Nanobody design against UPF0237 protein CLMAG_52850

The target is the bacterial UPF0237 protein CLMAG_52850.

Target sequence: MKSFVTVLGNDKVGIIHEVTSVLSKNNVNILDINQTLLEGYFTMVMLVDLSKMEIDFTELKDKLESKANEIEVSIKIQRADIFNSMYKI

Starting nanobody, numbered sequentially along the chain: EVQLQESGGGLVQAGGSLRLSCAASGSDSILLFMGWYRQAPGKQREVVAVIDLFGYAIYVDSVKGRFTISRDNAKNTVYLQMNSLKPEDTAVYYCNVRLSFAGDDGEWGKGTLVTVSS

The two are predicted to dock like this:
Amino acid sequence: MKSFVTVLGNDKVGIIHEVTSVLSKNNVNILDINQTLLEGYFTMVMLVDLSKMEIDFTELKDKLESKANEIEVSIKIQRADIFNSMYKI
Amino acid sequence: EVQLQESGGGLVQAGGSLRLSCAASGSDSILLFMGWYRQAPGKQREVVAVIDLFGYAIYVDSVKGRFTISRDNAKNTVYLQMNSLKPEDTAVYYCNVRLSFAGDDGEWGKGTLVTVSS
């Protein structure tokens, strides 16, 4: 099962580390990543694989939201299956 | 190649409203982020609002509660509804889209001027 993870916020040290730590600790593999710093504004999207995830989706979503609050950025996760046929991803 | 067509700028009195549109065409790629940035005279270009594929949006503090970003994925179009406009909102407004995993900066529109008179 594939999902998109999006991260939006003001740039600061450690955003990628903090987000990817949540993913790796829960056996979520990153398949593709695009990160851009545009006019000081951090944007990142990741395509992730949940097939070997050790927790359920709701628990992962809650962990990402808790991390988002901690580091003061937006982190959202959504299953990609709805978009596969529309966007050929 | 993505092409961006912006519209909706113009001259408006303080307290007024404008709606900006930016239509993206020419790509089969997913548009992961769409957004509006602005550059006032003598200032650096700054973020105004960004919306992701899922409709989650963020705003710079100075426009929260006054501006609303939205997107229509069927039309690959992003909108900025600007209400309660102030003279300090005067700027050239730029549309930006970022494609699925391709291109580092994404694509920029040519900009549309918004002038708010007191």
């Amino acid at each position: 099962m594939k999902s998109f993870v999006t991260v939006l916020g003001n740039d600061k040290v450690g955003i990628i580390h903090e987000v990817t730590s949540v993913l790796s600790k829960n056996n979520v593999n990153i398949l593709d990543i695009n990160q851009t710093l545009l006019e000081g504004y951090f944007t990142m999207v990741m395509l992730v694989d949940l097939s070997k995830m050790e927790i359920d989706f709701t628990e992962l979503k809650d962990k990402l939201e808790s991390k988002a609050n901690e580091i003061e950025v937006s982190i959202k996760i959504q299953r990609a299956d709805i978009f596969n046929s529309m966007y050929k991803i | 190649e993505v092409q961006l067509q912006e519209s909706g700028g113009g001259l408006v009195q303080a307290g007024g409203s404008l709606r900006l549109s930016c239509a993206a065409s020419g790509s089969d790629s997913i548009l992961l982020f769409m957004g509006w940035y602005r550059q006032a005279p003598g200032k650096q270009r700054e973020v105004v609002a960004v919306i992701d594929l899922f409709g989650y949006a963020i705003y710079v503090d100075s426009v929260k509660g006054r501006f609303t970003i939205s997107r229509d994925n069927a039309k690959n179009t992003v909108y900025l509804q600007m209400n309660s406009l102030k003279p300090e909102d005067t700027a050239v407004y730029y549309c930006n889209v970022r494609l699925s995993f391709a291109g580092d900066d994404g694509e920029w529109g040519k900009g549309t001027l918004v002038t708010v008179s007191s």

Nothing here is measured experimentally; all structures and binding effects are computational predictions.

Trial 1. Problem: Might the binder's I30->Y variant be expected to bind the target more poorly? Solution: No; predicted binding is similar. The starting design has no reliably modelled position on the target. The new tyrosine in CDR1 rests against target F83, a helix residue, but this brings no clear advantage. The starting design remains the baseline, the best design so far, on which the next replacement is made.

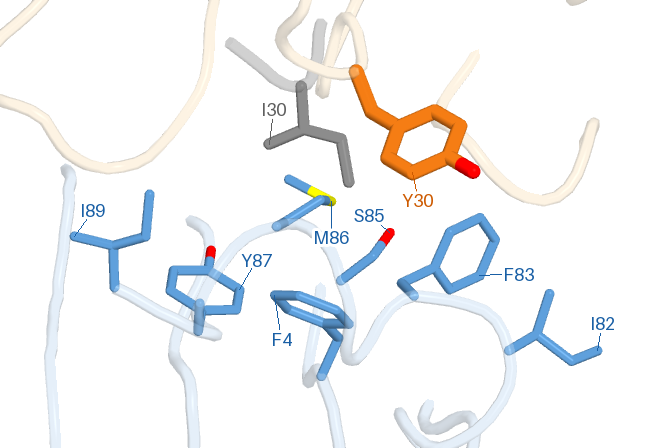
I30->Y near target F83, M86 and Y87, with the old side chain gray, the new one orange and target residues blue. Dashes in these pictures mark polar contacts in a single prediction; the discussion ignores those that don't recur across predictions.

Trial 2. Problem: Predict the consequence of D104->E for target engagement. Solution: Probably no change in engagement. This CDR3 replacement lengthens the side chain by one carbon and keeps its negative charge. Neither version can be placed on the target with confidence, so there are no contacts to compare. The baseline stays.

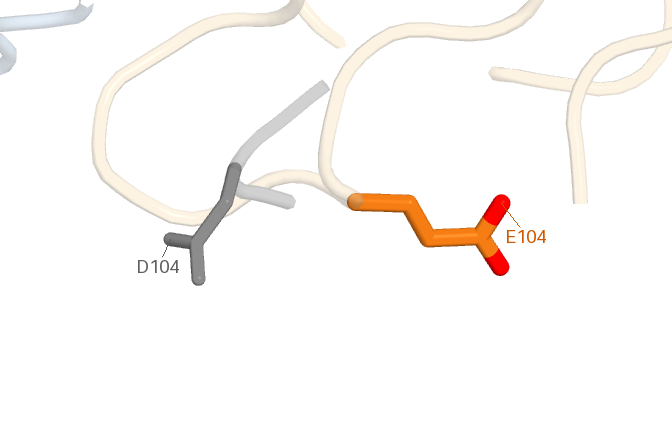
D104->E, with the old binder laid onto the new pose and no target residue close enough to draw.

Trial 3. Problem: Frankly, is L32->V/D52->N/F54->L/I58->V bad news for binding? Solution: Yes, predicted binding suffers. Three hydrophobic side chains in CDR1 and CDR2 shrink, and binder position 52 loses its charge. Less nonpolar surface may be available to bury, but the binding geometry is uncertain before and after, and no single replacement can be blamed. All four are dropped.

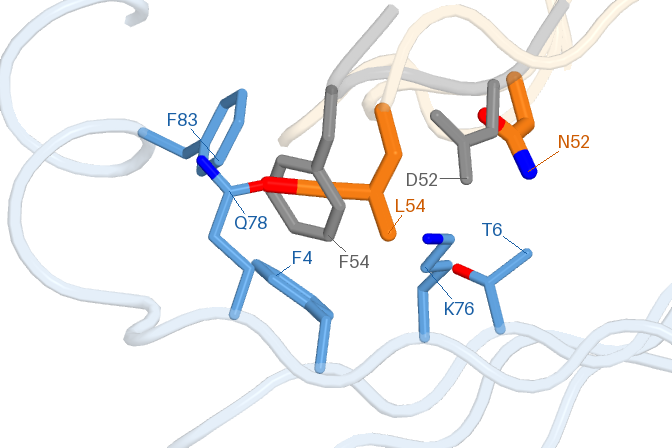
F54->L and D52->N near target F4, T6, K76, Q78 and F83.

Trial 4. Problem: Suppose F54->W were present. Would the nanobody become a poorer binder? Solution: No, it is predicted to be a better one. The complex now has a defined arrangement, with binder W54 in CDR2 lying against K76 on a target strand. The broad indole ring plausibly suits the long hydrocarbon stem of that lysine. This variant becomes the baseline.

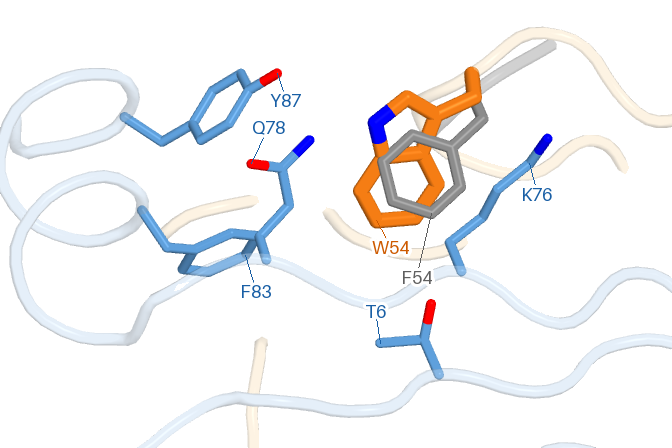
F54->W near target T6, K76 and Q78, with the old binder laid onto the new pose.

Trial 5. Problem: Might the Y56->R variant be expected to bind more poorly? Solution: Yes, poorer binding is expected. Binder Y56 in CDR2 sits against target L8, V73 and S74 and forms a hydrogen bond to the backbone of target E72. With arginine, the binder's placement becomes uncertain. A flexible, charged chain probably substitutes badly for a ring on this partly nonpolar patch. The baseline keeps Y56.

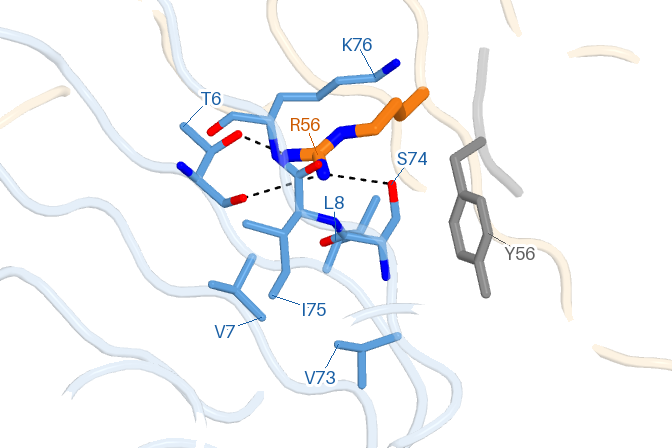
Y56->R near target L8, V73, S74 and K76.

Trial 6. Problem: Predict the consequence of F33->V/L53->I for target engagement. Solution: Probably much weaker engagement. Binder F33 in CDR1 covers the target strand residues L8, T43 and V45, while binder L53 in CDR2 has no consistent partner. The variant has no dependable docking arrangement. Losing the ring may remove support that this baseline needs, although the two replacements are not separated here. The pair is set aside.

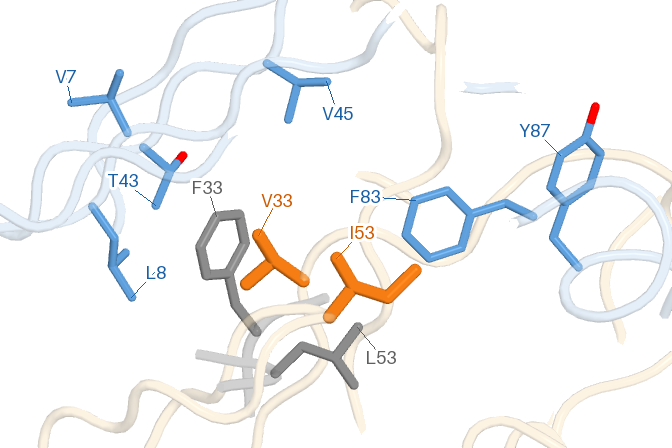
F33->V and L53->I near target L8, T43, V45, F83 and Y87.

Trial 7. Problem: Plainly put, is S29->Y/L53->I/W54->L/A57->P bad news for binding? Solution: No, good news: predicted binding rises greatly, and the binder shifts on the target. Binder I53 meets target F4, F83 and Y87, where leucine had no lasting contact. Binder L54 keeps the tryptophan's partner, target K76, and adds T6, I77, Q78 and F83. Binder positions 29 and 57, previously unengaged, only graze target Y87 and L8, respectively. Elsewhere, binder L32 moves from target T6 to N34, and binder V50 takes over from binder Y37 against target L38. The aliphatic pair at 53 and 54 seems to fit where target strands meet helix, but its share of the gain is not isolated. All four replacements enter the baseline.

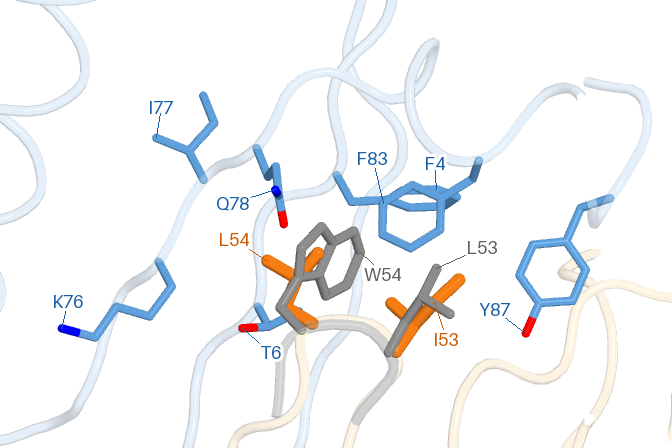
W54->L and L53->I near target F4, K76, F83 and Y87, with the old binder laid onto the new pose.

Trial 8. Problem: Suppose I58->L were present. Would the nanobody become a poorer binder? Solution: No, a better one is predicted. Both side chains at this CDR2 position touch target L8 and Y41, so the contacts alone do not explain the gain. Leucine branches farther from the backbone and may settle more comfortably against these nonpolar groups. L58 is carried forward.

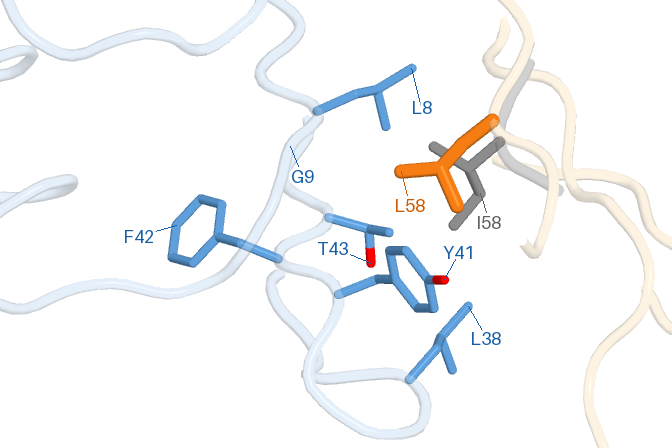
I58->L near target L8, G9, L38 and Y41.

Trial 9. Problem: Might the Y29->N/L31->S/L58->V/F101->M variant be expected to bind more poorly? Solution: Yes, far poorer binding is expected. In the baseline, binder Y29 and L31 brush target Y87, binder L58 meets target L8 and Y41, and binder F101 in CDR3 lies across target D32, I33, N34, V45 and L47. The variant cannot be positioned reliably. Shedding nonpolar bulk in all three loops is a likely cause, with the individual costs unknown. The baseline stands.

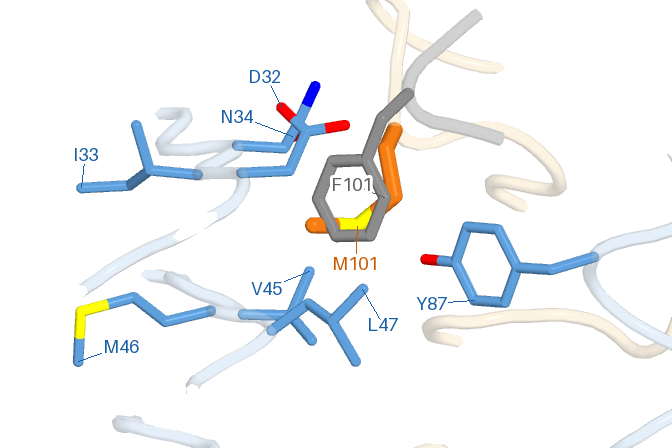
F101->M near target D32, I33, N34, V45 and L47.

Trial 10. Problem: Predict the consequence of F33->V/G106->E for target engagement. Solution: Probably stronger engagement. Binder F33 contacts target L8, T43, M44 and V45, whereas valine only skims V45. Binder position 106 in CDR3 has no regular partner as either residue. These contacts do not account for the gain, and neither replacement can claim it alone. F33->V was also part of the large loss in trial 6, which suggests that its effect depends on the pose and accompanying residues. Both replacements join the baseline.

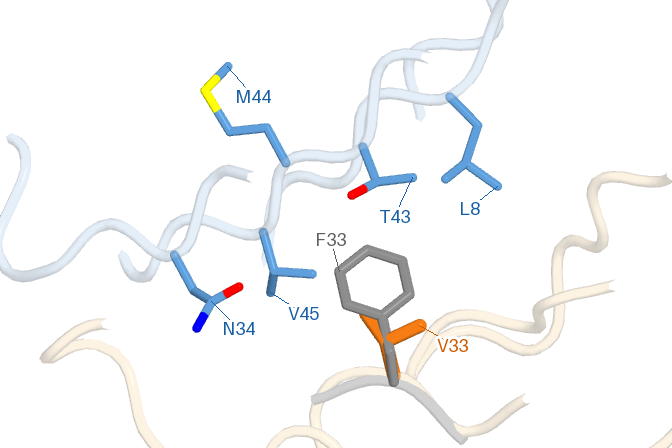
F33->V near target L8, T43, M44 and V45.

Trial 11. Problem: Honestly, is L54->D/F101->D bad news for binding? Solution: Yes, predicted binding suffers badly. Binder D54 forms a salt bridge with target K76 but gives up the leucine's contacts with target F4, T6, I77, Q78 and F83. Binder D101 leaves the phenylalanine's broad strand patch and scarcely reaches target F4, and the whole binder shifts. One ion pair apparently cannot repay the loss of two well-seated hydrophobic groups. Neither replacement is kept.

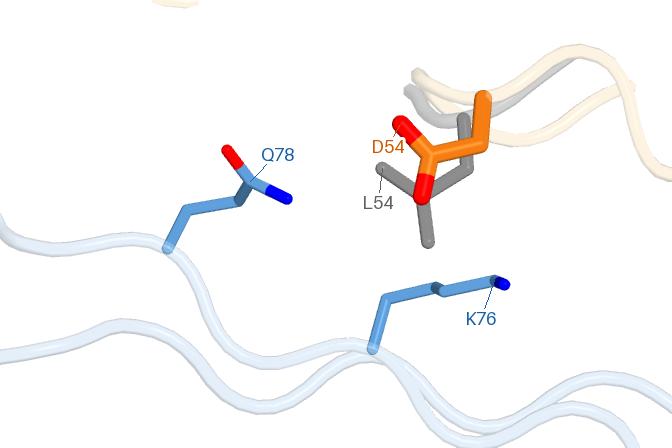
L54->D near target K76 and Q78, with the old binder laid onto the new pose.

Trial 12. Problem: Suppose L58->I were present. Would the nanobody become a poorer binder? Solution: Yes, it is predicted to be a poorer one. In this baseline, binder L58 reaches target G9 as well as L8 and Y41. Isoleucine misses G9, and binder R98 loses its hydrogen bond to target N34, although binder Y59 gains a backbone hydrogen bond with target Y41. As in trial 8, the position of the branch appears to matter. L58 stays.

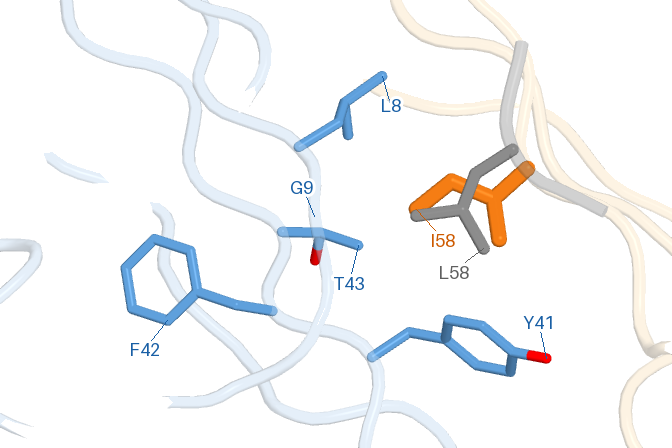
L58->I near target L8, G9 and Y41.

Trial 13. Problem: Might the Y56->L/F101->Q variant be expected to bind more poorly? Solution: Yes, poorer binding is expected. Binder L56 retains the tyrosine's contact with target K76 and adds L8 and S74. Binder Q101, however, holds none of the phenylalanine's partners, and the hydrogen bond from binder R98 to target N34 disappears. Vacating the patch around target V45 seems the likelier cause, though the replacements are only tested together. The baseline is unchanged.

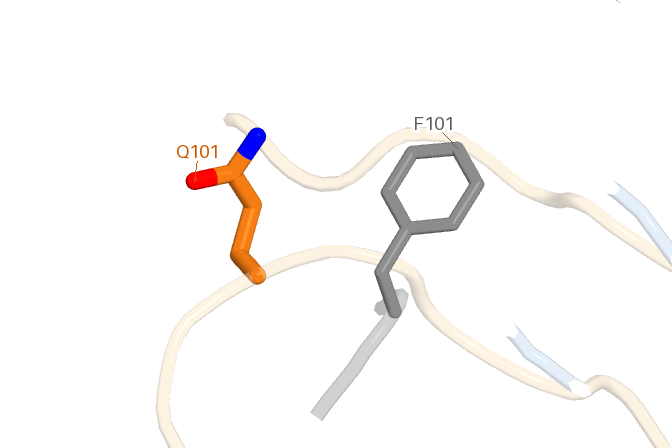
F101->Q, with the old binder laid onto the new pose and no target residue close enough to draw.

Trial 14. Problem: Predict the consequence of L99->S for target engagement. Solution: Probably stronger engagement. Neither residue at this CDR3 position makes a persistent contact with the target. The differences appear in CDR1, where binder D28 gains a salt bridge with target K88 and binder Y29 settles against target Y87. The effect is presumably indirect, perhaps because a smaller side chain lets the loops adjust. S99 enters the baseline.

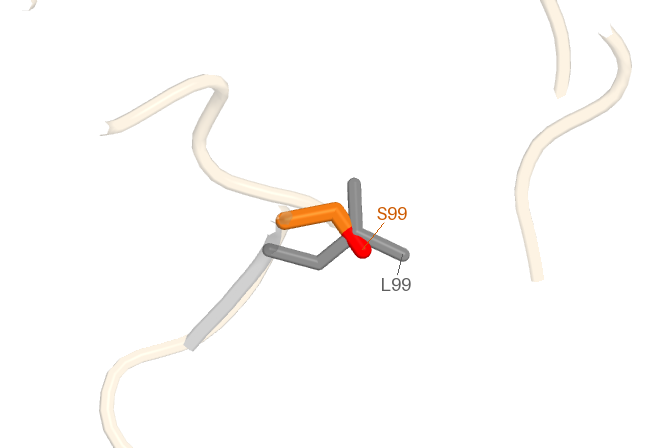
L99->S, with no target residue close enough to draw.

Trial 15. Problem: Frankly, is F101->I bad news for binding? Solution: Yes, predicted binding falls sharply. Binder F101 spans target F4, D32, I33, N34, V45, M46 and L47, while isoleucine reaches only D32. The CDR1 contacts gained in trial 14 vanish, as does the backbone hydrogen bond between binder S100 and target N34. Hydrophobicity alone seems insufficient here without the reach and flat face of the ring. The baseline keeps F101.

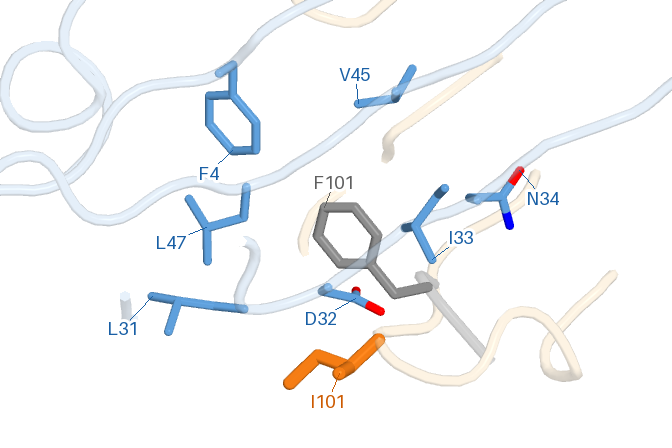
F101->I near target F4, D32, N34, V45 and L47.

Trial 16. Problem: Suppose Y56->R were present in the current baseline. Would the nanobody become a poorer binder? Solution: Yes, a far poorer one is predicted. Binder Y56 now leans on target K76, and arginine again leaves the complex without a trustworthy arrangement. A positive charge beside that lysine may be repelled, adding to the loss of the ring's surface. Y56 is retained.

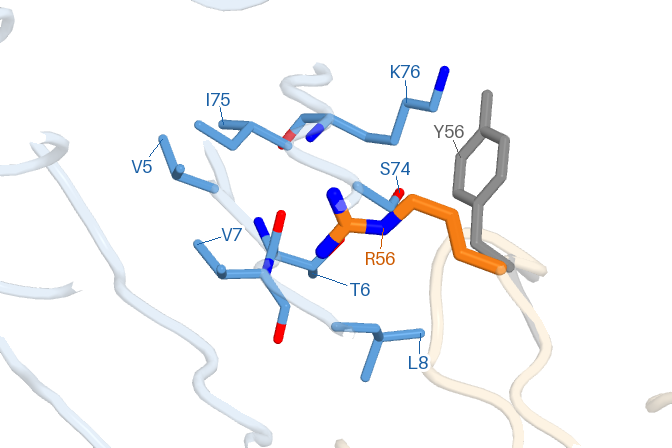
Y56->R near target L8, S74 and K76, with the variant laid onto the earlier design's pose.

Trial 17. Problem: Might the I53->F/Y59->F variant be expected to bind more poorly? Solution: Yes, much poorer binding is expected. Binder F53 keeps target F4 and F83 but trades Y87 for V45, while binder position 59 only brushes target Y41 either way. CDR1 gains contacts with target K88, yet binder Y29 leaves target Y87 and binder L54 loses target F4 and I77. The larger residue at 53 may crowd its neighbour, though a cost from removing the hydroxyl at 59 cannot be excluded. Both are discarded.

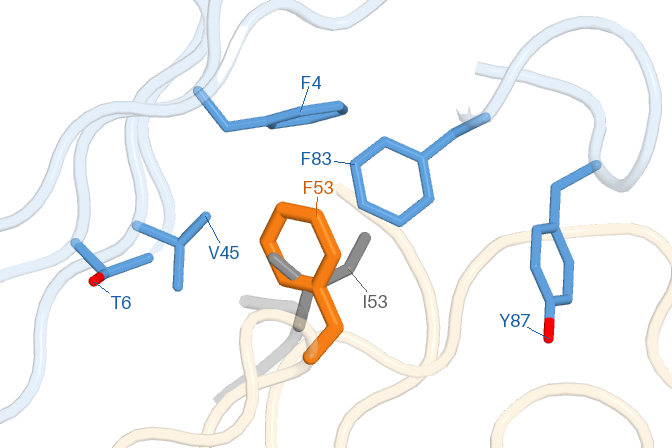
I53->F near target F4, V45, F83 and Y87.

Trial 18. Problem: Predict the consequence of F101->Y for target engagement. Solution: Probably far weaker engagement. Tyrosine adds only a hydroxyl, yet the broad contact of binder F101 with the target strands gives way to an uncertain placement. The site may lack either room or a hydrogen-bond partner for that polar group. The baseline keeps phenylalanine.

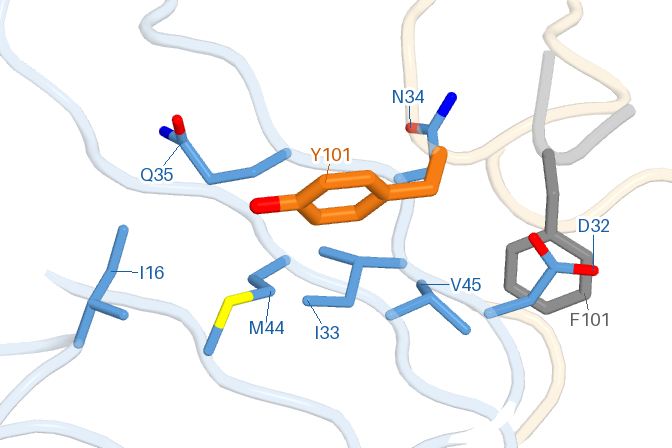
F101->Y near target D32, I33, N34 and V45, with the variant laid onto the earlier design's pose.

The best design overall is the baseline from trial 14, which differs from the start by S29->Y/F33->V/L53->I/F54->L/A57->P/I58->L/L99->S/G106->E. It is predicted to bind far better than the starting nanobody, through a confidently modelled interface.

Final sequence: EVQLQESGGGLVQAGGSLRLSCAASGSDYILLVMGWYRQAPGKQREVVAVIDILGYPLYVDSVKGRFTISRDNAKNTVYLQMNSLKPEDTAVYYCNVRSSFAGDDEEWGKGTLVTVSS

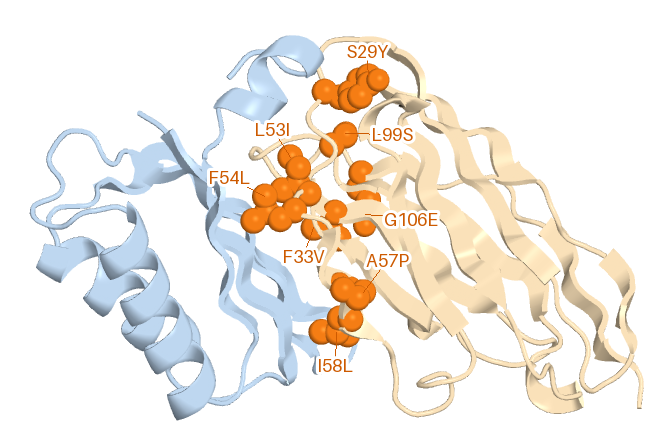
The whole final complex, with the target pale blue, the binder pale orange and side chains that differ from the start as orange spheres.

The predictions favor a binder that covers the target's strands and adjoining helix with closely fitting hydrophobic side chains. In CDR3 they favor phenylalanine at 101, across target F4, D32 to N34 and V45 to L47. In CDR2 they favor leucine at 58 against target L8, G9 and Y41, and tyrosine at 56 beside target K76. Medium-sized aliphatic residues at 53 and 54, isoleucine and leucine, cover the region around target F4 and F83, although their support comes from combined replacements.

Other modelled contacts surround this core. Binder Y29 and I30 lie against target Y87, and binder D28 pairs with target K88. Hydrogen bonds link binder D52 to target T6, and binder R98 and S100 to target N34. Serine is favored over leucine at binder position 99 despite having no steady partner.

The predictions argue against isoleucine or tyrosine at binder position 101, arginine at 56 and isoleucine at 58. Less directly, they disfavor methionine, glutamine or aspartate at 101, aspartate at 54 and a bulky ring at 53. At the main contact positions, side-chain shape appears to matter even among residues of similar chemistry.